Target: 4a-hydroxytetrahydrobiopterin dehydratase, from Tautonia: MAKLRDDEIQARLASIRGWEHLGDMLVRTWQFASARRALEFVVQARGVSDRIGHYPEVVLGFRTVRIELNSRADGGLTEKDFELAAELNALPDDR
Starting binder, a nanobody, numbered sequentially along the chain: EVQLVESGGGLVQAGDSLRLSCTASGRLSSDYFMAWFRQAPGKEREFVSVIDLSSGDTDYADSVRGRFSISADSAKNTVYLQMNSLKPEDTAVYYCAVFGPRSTLSGSLRAYYIHWGQGTQVTVSS

Backbone model:
Amino acid sequence: MAKLRDDEIQARLASIRGWEHLGDMLVRTWQFASARRALEFVVQARGVSDRIGHYPEVVLGFRTVRIELNSRADGGLTEKDFELAAELNALPDDR
Amino acid sequence: EVQLVESGGGLVQAGDSLRLSCTASGRLSSDYFMAWFRQAPGKEREFVSVIDLSSGDTDYADSVRGRFSISADSAKNTVYLQMNSLKPEDTAVYYCAVFGPRSTLSGSLRAYYIHWGQGTQVTVSS
Repeated sequence: MAKLRDDEIQARLASIRGWEHLGDMLVRTWQFASARRALEFVVQARGVSDRIGHYPEVVLGFRTVRIELNSRADGGLTEKDFELAAELNALPDDR
Repeated sequence: EVQLVESGGGLVQAGDSLRLSCTASGRLSSDYFMAWFRQAPGKEREFVSVIDLSSGDTDYADSVRGRFSISADSAKNTVYLQMNSLKPEDTAVYYCAVFGPRSTLSGSLRAYYIHWGQGTQVTVSS
């Protein structure tokens, strides 16, 4: 998968609300009212990752989920990072 | 790689108690959450309980709160689910799960942040 240029990244950020471009990553943190909701979200996020075949770094707090996307094998961000971010945004997040 | 082995399932009557155990055989640390999920026939796998291995904090599904209790014995690398006042609606395969590690510093576990056990059957007859 081809590494995206900075202008391509900026253009695509508009399609994934709530995500930040930090260094070589896309990052979003979800806050939940309970650990139950956080873990339910993580299970759903894993299902999305399995379907797409692309896997984020997941940082777990007791009630928080931070997801970090990068295609390190391709040397940076790729279309798959944005595809995964958009799919994760579509998940139910009954916080 | 973490491997999880559940035990303690069985057939019991409504109102009975049962204790499930989940023993981890991999590198398990305080950076993990350990959880129980369950799946009844024809239904989606659902959350039951979680324990934060670093703080001891817990959470429960509303359907089991007050009846089930999760605990950990770090010396034995084992997590327990004490199930009291069992109901036929609790009939399911119970899965132990490990979530984590909490930190991304190692990065090597990106694809393995959830590990599932093989499951143990609990059947509650009326």
Every structure and every binding outcome described here is computed from modelled complexes of the two proteins, not measured.

The binder bearing P to V at position 101 and I to Y at position 114 is predicted to outperform the incumbent, here the starting design. Both residues sit in CDR3. P101 only grazes the target's V58, whereas V101 forms a backbone-to-backbone hydrogen bond with the target's L60. At 114, I and Y both lie against the target's V42, V43 and R46. Y probably suits this mixed patch because it is aromatic yet carries a polar group. The two substitutions come together, so neither earns the credit alone. Both are carried forward.

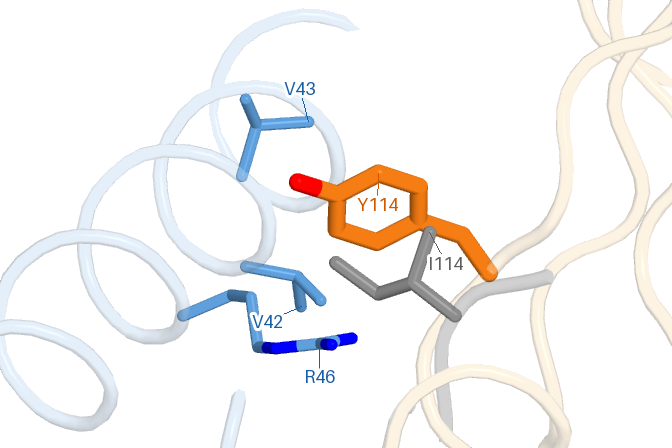
I to Y at position 114, near target residues V42, V43 and R46; the old side chain is gray, the new one orange and the target's residues blue. Each close-up shows one of several predicted models, with close polar atoms joined by dashes; the text counts only contacts that most of the models share.

Provided D to R at position 57, S to G at 103 and S to R at 106 are all present, the binder's hold on the target is predicted to loosen. R57, in CDR2, stays against the target's F62, as D57 did. In CDR3, G103 keeps the backbone pairing with the target's V58, and R106 reaches the target's Y55, where S106 has no lasting contact. Elsewhere the binder's V50 leaves F62 and its T104 leaves the target's E57, which may account for some of the loss. The incumbent stays.

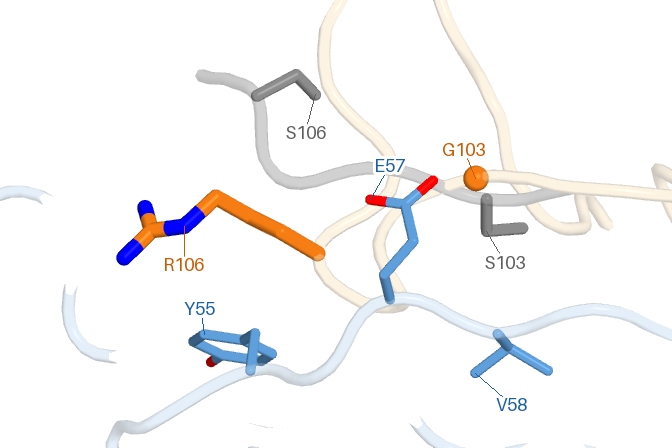
S to G at position 103 and S to R at position 106, near target residues Y55, E57 and V58.

If you make only S to G at position 103 and S to R at 106 in this binder, leaving D57 alone, predicted binding goes down by a wide margin. The contacts don't explain it: the pairing with V58 survives, R106 again meets Y55, and the binder's L105 and Y113 even pick up the target's R46 and V42. Set beside the previous round, though, the result suggests that R57 softens the penalty of this pair, perhaps because its longer side chain covers F62 better than D does. The incumbent stays.

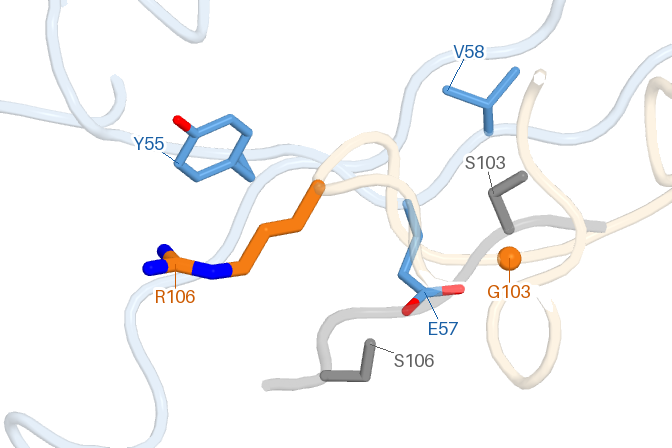
S to G at position 103 and S to R at position 106, without a change at 57, near target residues Y55, E57 and V58.

Seemingly, the variant with D to P at position 52 and F to L at 99 has a computed affinity for the target far lower than the incumbent's. In the incumbent, D52 of CDR2 touches the target's F62, and F99 of CDR3 sits among the target's L39, V42, V43 and L60. The model places neither new residue reliably, so contacts can't be compared. L is oily like F but lacks the aromatic ring, which may matter here, though P52 could share the blame. Neither is kept.

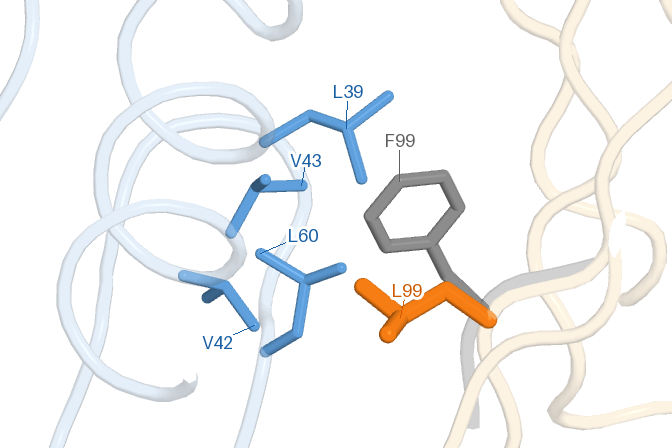
F to L at position 99, near target residues L39, V42, V43 and L60.

D to E at position 59 with R to L at 110 yields a binder that, compared to the incumbent, is predicted to grip the target about as firmly. The side chain of D59, in CDR2, hydrogen-bonds to the backbone of the target's A35. E59 has the same charge and slightly more length; it keeps that bond, adds one to the backbone of R36, and touches S34 and F62. Position 110, in CDR3, has no steady contact before or after. The extra contacts bring no clear predicted gain, and the incumbent stays.

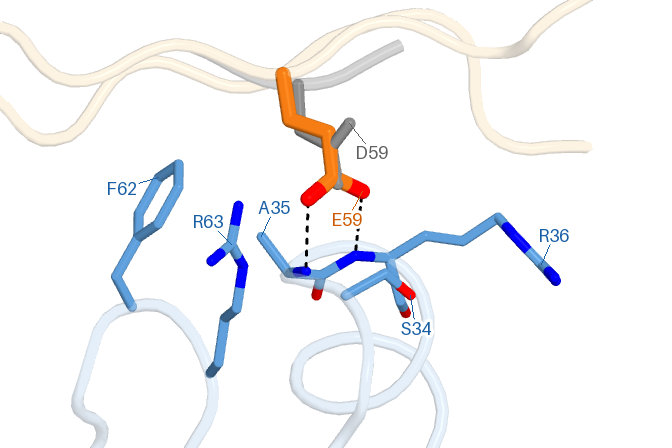
D to E at position 59, near target residues S34, A35, R36, F62 and R63.

The binder bearing D to R at position 57, S to G at 103 and Y to L at 113 is predicted to outperform the incumbent. Y113, in CDR3, touches the target's R46 and V58, and its side chain bonds to the backbone of P56. L113 gives that up and lies against V42 and V58 instead, an oily side chain meeting two oily ones, which is a likely advantage. R57 stays on F62 and G103 keeps its pairing with V58. The binder's R102 loses a salt bridge with the target's E57, while T104 gains a bond to the backbone of P56. The credit is shared, and all three are carried forward.

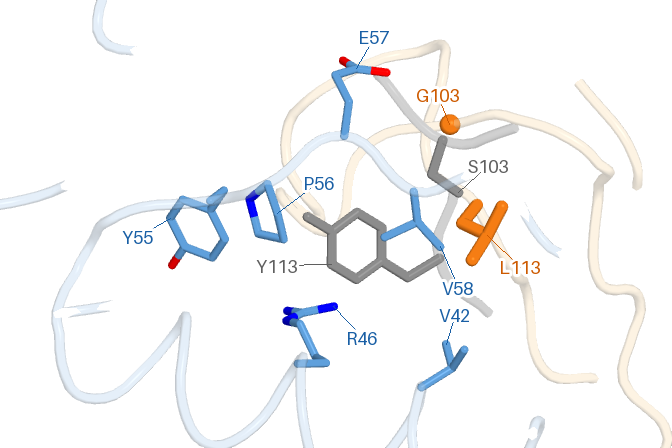
Y to L at position 113 and S to G at position 103, near target residues V42, R46, Y55, P56, E57 and V58.

Provided R to N at position 57, S to A at 106 and Y to P at 112 are present, the binder's hold on the target is expected to stay about the same. N57 still touches F62, and A106 still touches Y55. The visible change is at 112, in CDR3: Y112 contacts and hydrogen-bonds to the target's R46, and P112 has no steady contact at all. That bond therefore looks dispensable, at least in this company. The incumbent stays.

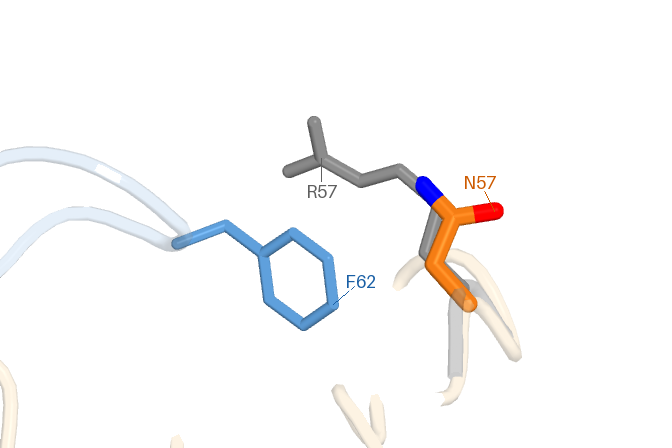
R to N at position 57, near target residue F62.

If you make T to N at position 58 and F to W at 99 in this binder, predicted binding goes down by a wide margin. Position 58, in CDR2, merely brushes F62 with either residue. W99 reaches the same four target residues as F99: L39, V42, V43 and L60. W is aromatic but larger, so it may be too bulky for this site, although the contacts alone don't show that. The binder's T104 also loses its bond to P56, and Y114 its touch on V43. Neither substitution is kept.

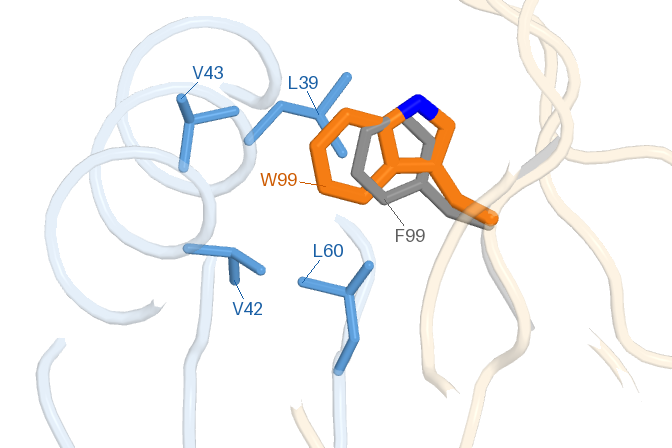
F to W at position 99, near target residues L39, V42, V43 and L60.

Seemingly, the variant with V to I at position 50, R to D at 57 and S to T at 106 has a computed affinity for the target far lower than the incumbent's. I50, in CDR2, touches A35 and F62 as well as the L39 that V50 already meets. D57 remains on F62 and T106 on Y55. The losses lie in CDR3, where F99 leaves V42 and the backbone of L105 drops its bond to R46. These may outweigh what I50 gains, but the three changes can't be separated. The incumbent stays.

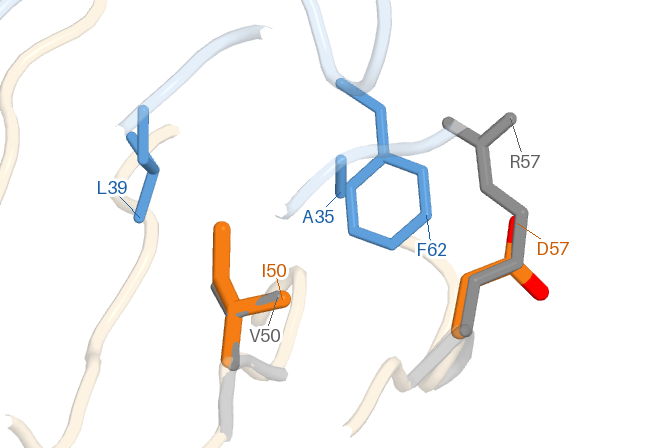
V to I at position 50 and R to D at position 57, near target residues A35, L39 and F62.

F to D at position 99 with Y to K at 114 yields a binder that, compared to the incumbent, is predicted to grip the target far less firmly. F99 sits among L39, V42, V43 and L60, and Y114 lies against V42, V43 and R46. The model finds no dependable position for either replacement. Both put a charge where the target is largely oily, a plausible reason for the drop. Neither is kept.

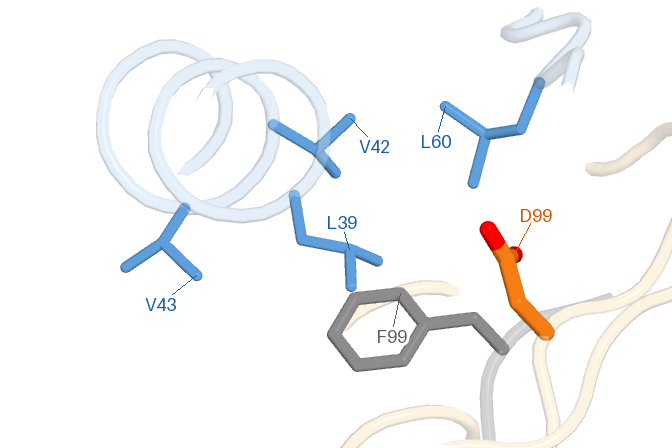
F to D at position 99, near target residues L39, V42, V43 and L60.

The binder bearing F to M at position 99 and G to L at 103 is predicted to underperform the incumbent by a wide margin. Again the new residues have no trustworthy placement, so the fate of the backbone pairing between 103 and V58 is unknown. M, like L before it, is oily but not aromatic, which hints that oiliness alone is not enough at 99. L103 may contribute too. The incumbent stays.

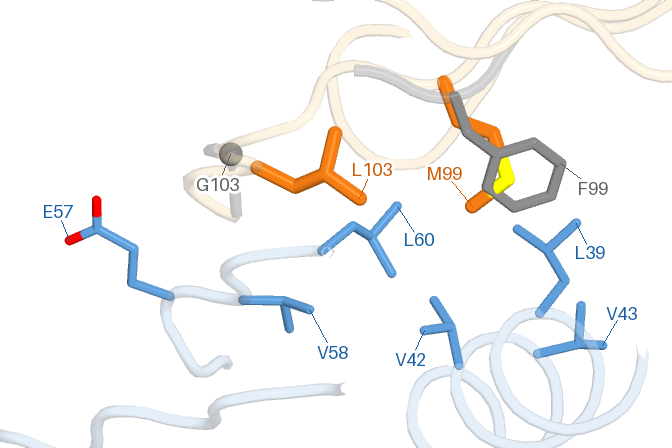
F to M at position 99 and G to L at position 103, near target residues L39, V42, V43, E57, V58 and L60.

Provided S to R at position 106 and Y to S at 112 are present, the binder's hold on the target is predicted to tighten. R106 keeps the contact with Y55. S112 only skims R46, so the bond made by Y112 is gone, but Y114 now bonds to R46 through both its backbone and its side chain. That exchange may offset the loss. R106 was also part of a pair that fared badly earlier, so its value seems to depend on its surroundings. Both are carried forward.

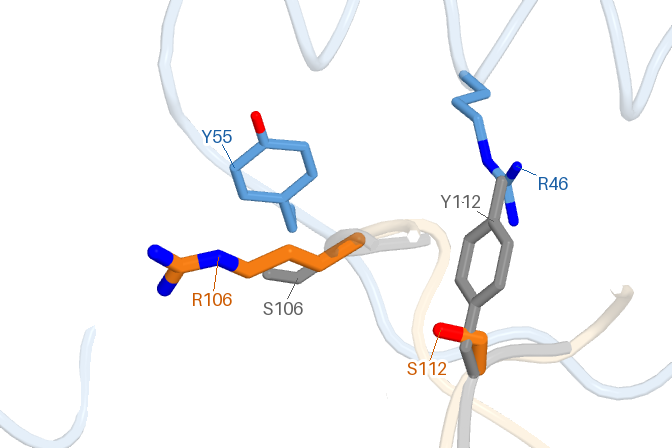
S to R at position 106 and Y to S at position 112, near target residues R46 and Y55.

If you make L to F at position 105 and Y to K at 114 in this binder, predicted binding goes down by a wide margin. L105, in CDR3, touches the target's A45, R46, P56 and V58, and its backbone bonds to R46 and to the backbone of P56. F105 keeps the four contacts and adds S49, but both backbone bonds disappear. K114 loses V42, V43 and both bonds to R46, whose positive charge it shares, a likely source of repulsion. Neither is kept.

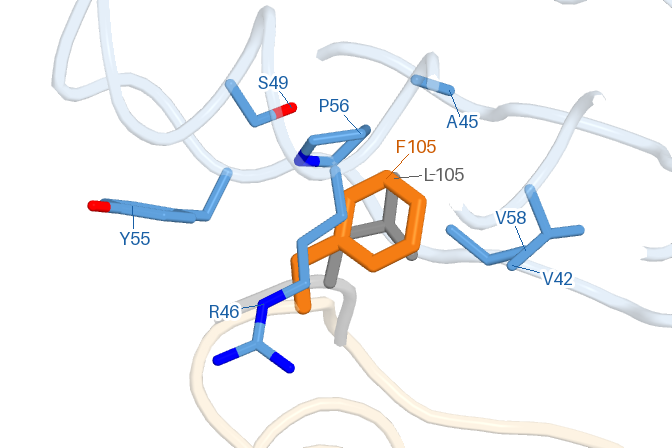
L to F at position 105, near target residues V42, A45, R46, S49, Y55, P56 and V58.

Seemingly, the variant with S to W at position 112 and L to N at 113 has a computed affinity for the target far lower than the incumbent's. W112 finds no steady partner despite its size. L113 touches V42, V58 and L60, and N113 keeps only V58; a polar side chain is probably a poor match for that oily group. F99 regains V42 and V43, and R102 a salt bridge with E57, without rescuing the prediction. The incumbent stays.

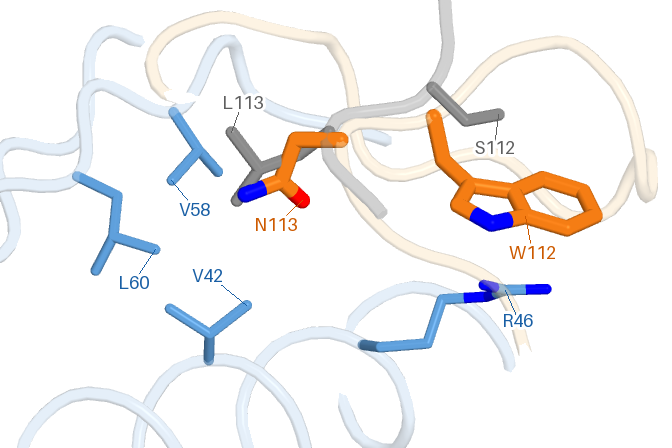
L to N at position 113 and S to W at position 112, near target residues V42, R46, V58 and L60.

R to N at position 57, R to S at 106 and Y to L at 114 together yield a binder that, compared to the incumbent, is predicted to grip the target less firmly. N57 stays on F62, and S106 stays on Y55 while its backbone gains a bond to R46. L114, however, only skims V43 and R46, and both of Y114's bonds to R46 are lost. L has no polar group to offer R46, which may explain part of the decline. None is kept.

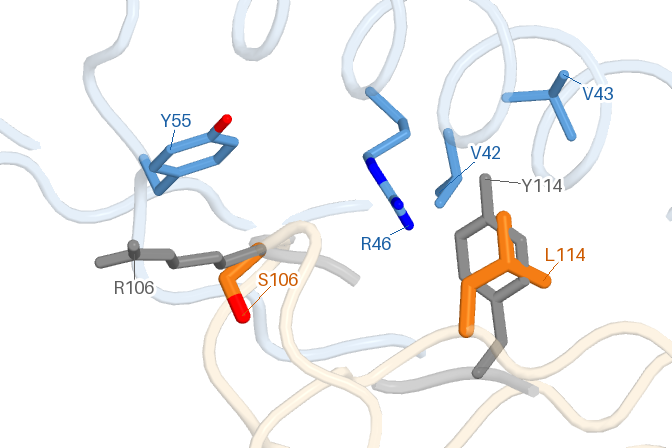
Y to L at position 114 and R to S at position 106, near target residues V42, V43, R46 and Y55.

The binder bearing R to D at position 57 and G to S at 103 is predicted to underperform the incumbent by a wide margin. D57 still meets F62. S103 keeps its backbone pairing with V58 but loses the backbone bond that G103 makes to E57. Bonds to R46 from L105's backbone and Y114's side chain vanish as well, and this thinning of polar contacts may be the cause. The incumbent stays.

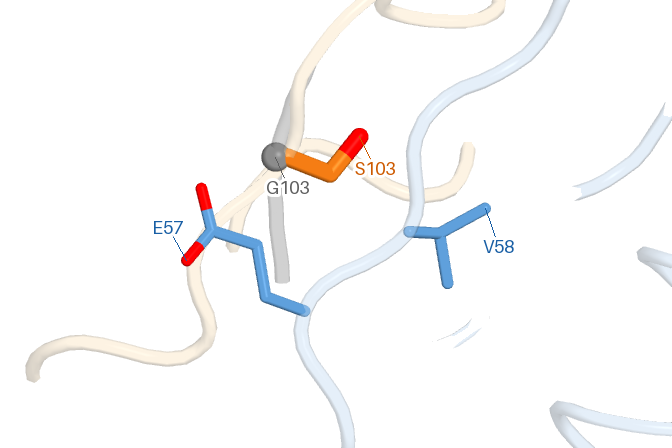
G to S at position 103, near target residues E57 and V58.

Provided D to F at position 52 and F to N at 99 are present, the binder's hold on the target is predicted to loosen greatly. F52 covers L60, G61 and F62, more than D52 does. N99 loses both L39 and L60, probably because a polar side chain suits that oily site poorly. The binder's F33 also leaves G61 and F62. Neither is kept.

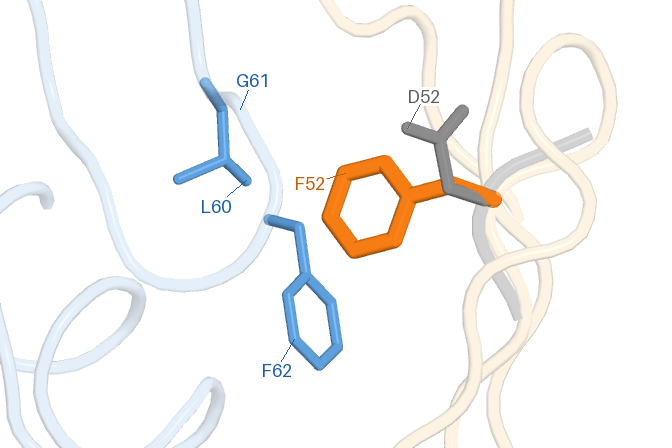
D to F at position 52, with the old binder laid onto the new pose, near target residues L60, G61 and F62.

If you make F to H at position 33 and F to I at 99 in this binder, predicted binding goes down by a wide margin. F33, in CDR1, touches L60, G61 and F62; H33, smaller and more polar, keeps only L60. I99 keeps L39 but loses L60. Both changes remove oily contact, a reasonable explanation for the fall, though their shares can't be told apart. The incumbent stays.

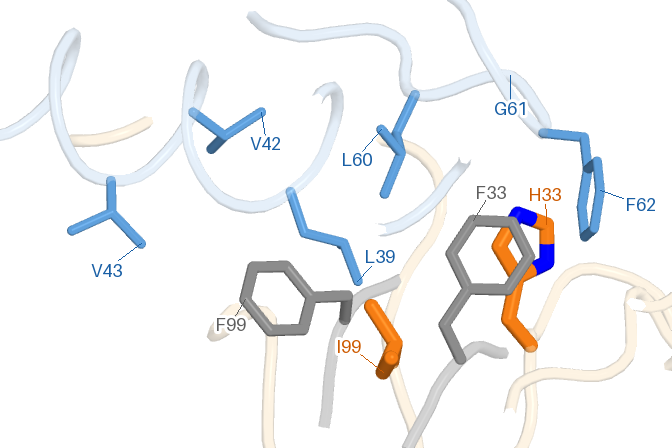
F to H at position 33 and F to I at position 99, near target residues L39, V42, V43, L60, G61 and F62.

The overall best is therefore the binder that emerged with R106 and S112. It also carries R57, V101, G103, L113 and Y114, and is predicted to bind far better than the starting design.

Best binder: EVQLVESGGGLVQAGDSLRLSCTASGRLSSDYFMAWFRQAPGKEREFVSVIDLSSGRTDYADSVRGRFSISADSAKNTVYLQMNSLKPEDTAVYYCAVFGVRGTLRGSLRASLYHWGQGTQVTVSS

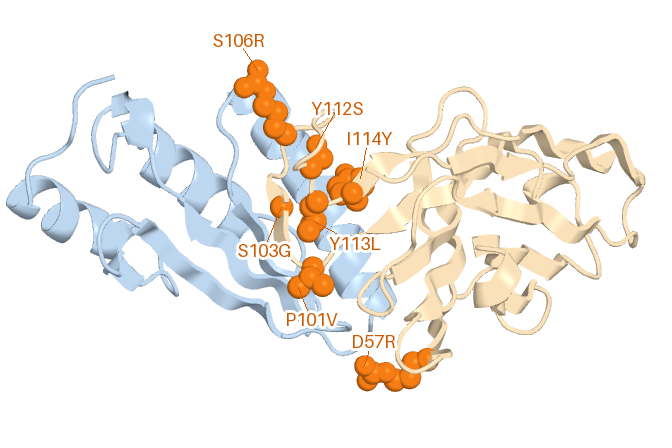
The whole complex, target pale blue and binder pale orange, with side chains that differ from the start as orange spheres.

What this target wants, as far as the predictions show, is an oily, aromatic core with well-placed polar contacts around it. They favor F at 99, against L39 and L60: L, W, D, M, N and I all accompany large predicted losses, though always with a second substitution. They favor Y at 114, which can meet V42, V43 and R46 together; K and L both appear in weaker variants. At 113, L suits V42, V58 and L60, while N appears in a far weaker one.

Around that core, the predictions favor R at 57 beside F62. D there accompanies two large losses, while N ranges from neutral to worse depending on its company. An acid at 59, D or E, can bond to the backbone of A35 and R36. G at 103 and L at 105 support backbone bonds along the target's R46 to V58 stretch, and replacing either coincides with large losses. R at 106 helps only in some settings. Position 112 tolerates P or S, but W appears in a losing pair. Position 52 remains unsettled, since its changes always came with one at 99.

Above all, the predictions favor avoiding charged or polar side chains at 99, a positive charge at 114 beside R46, and the assumption that more contacts mean tighter binding.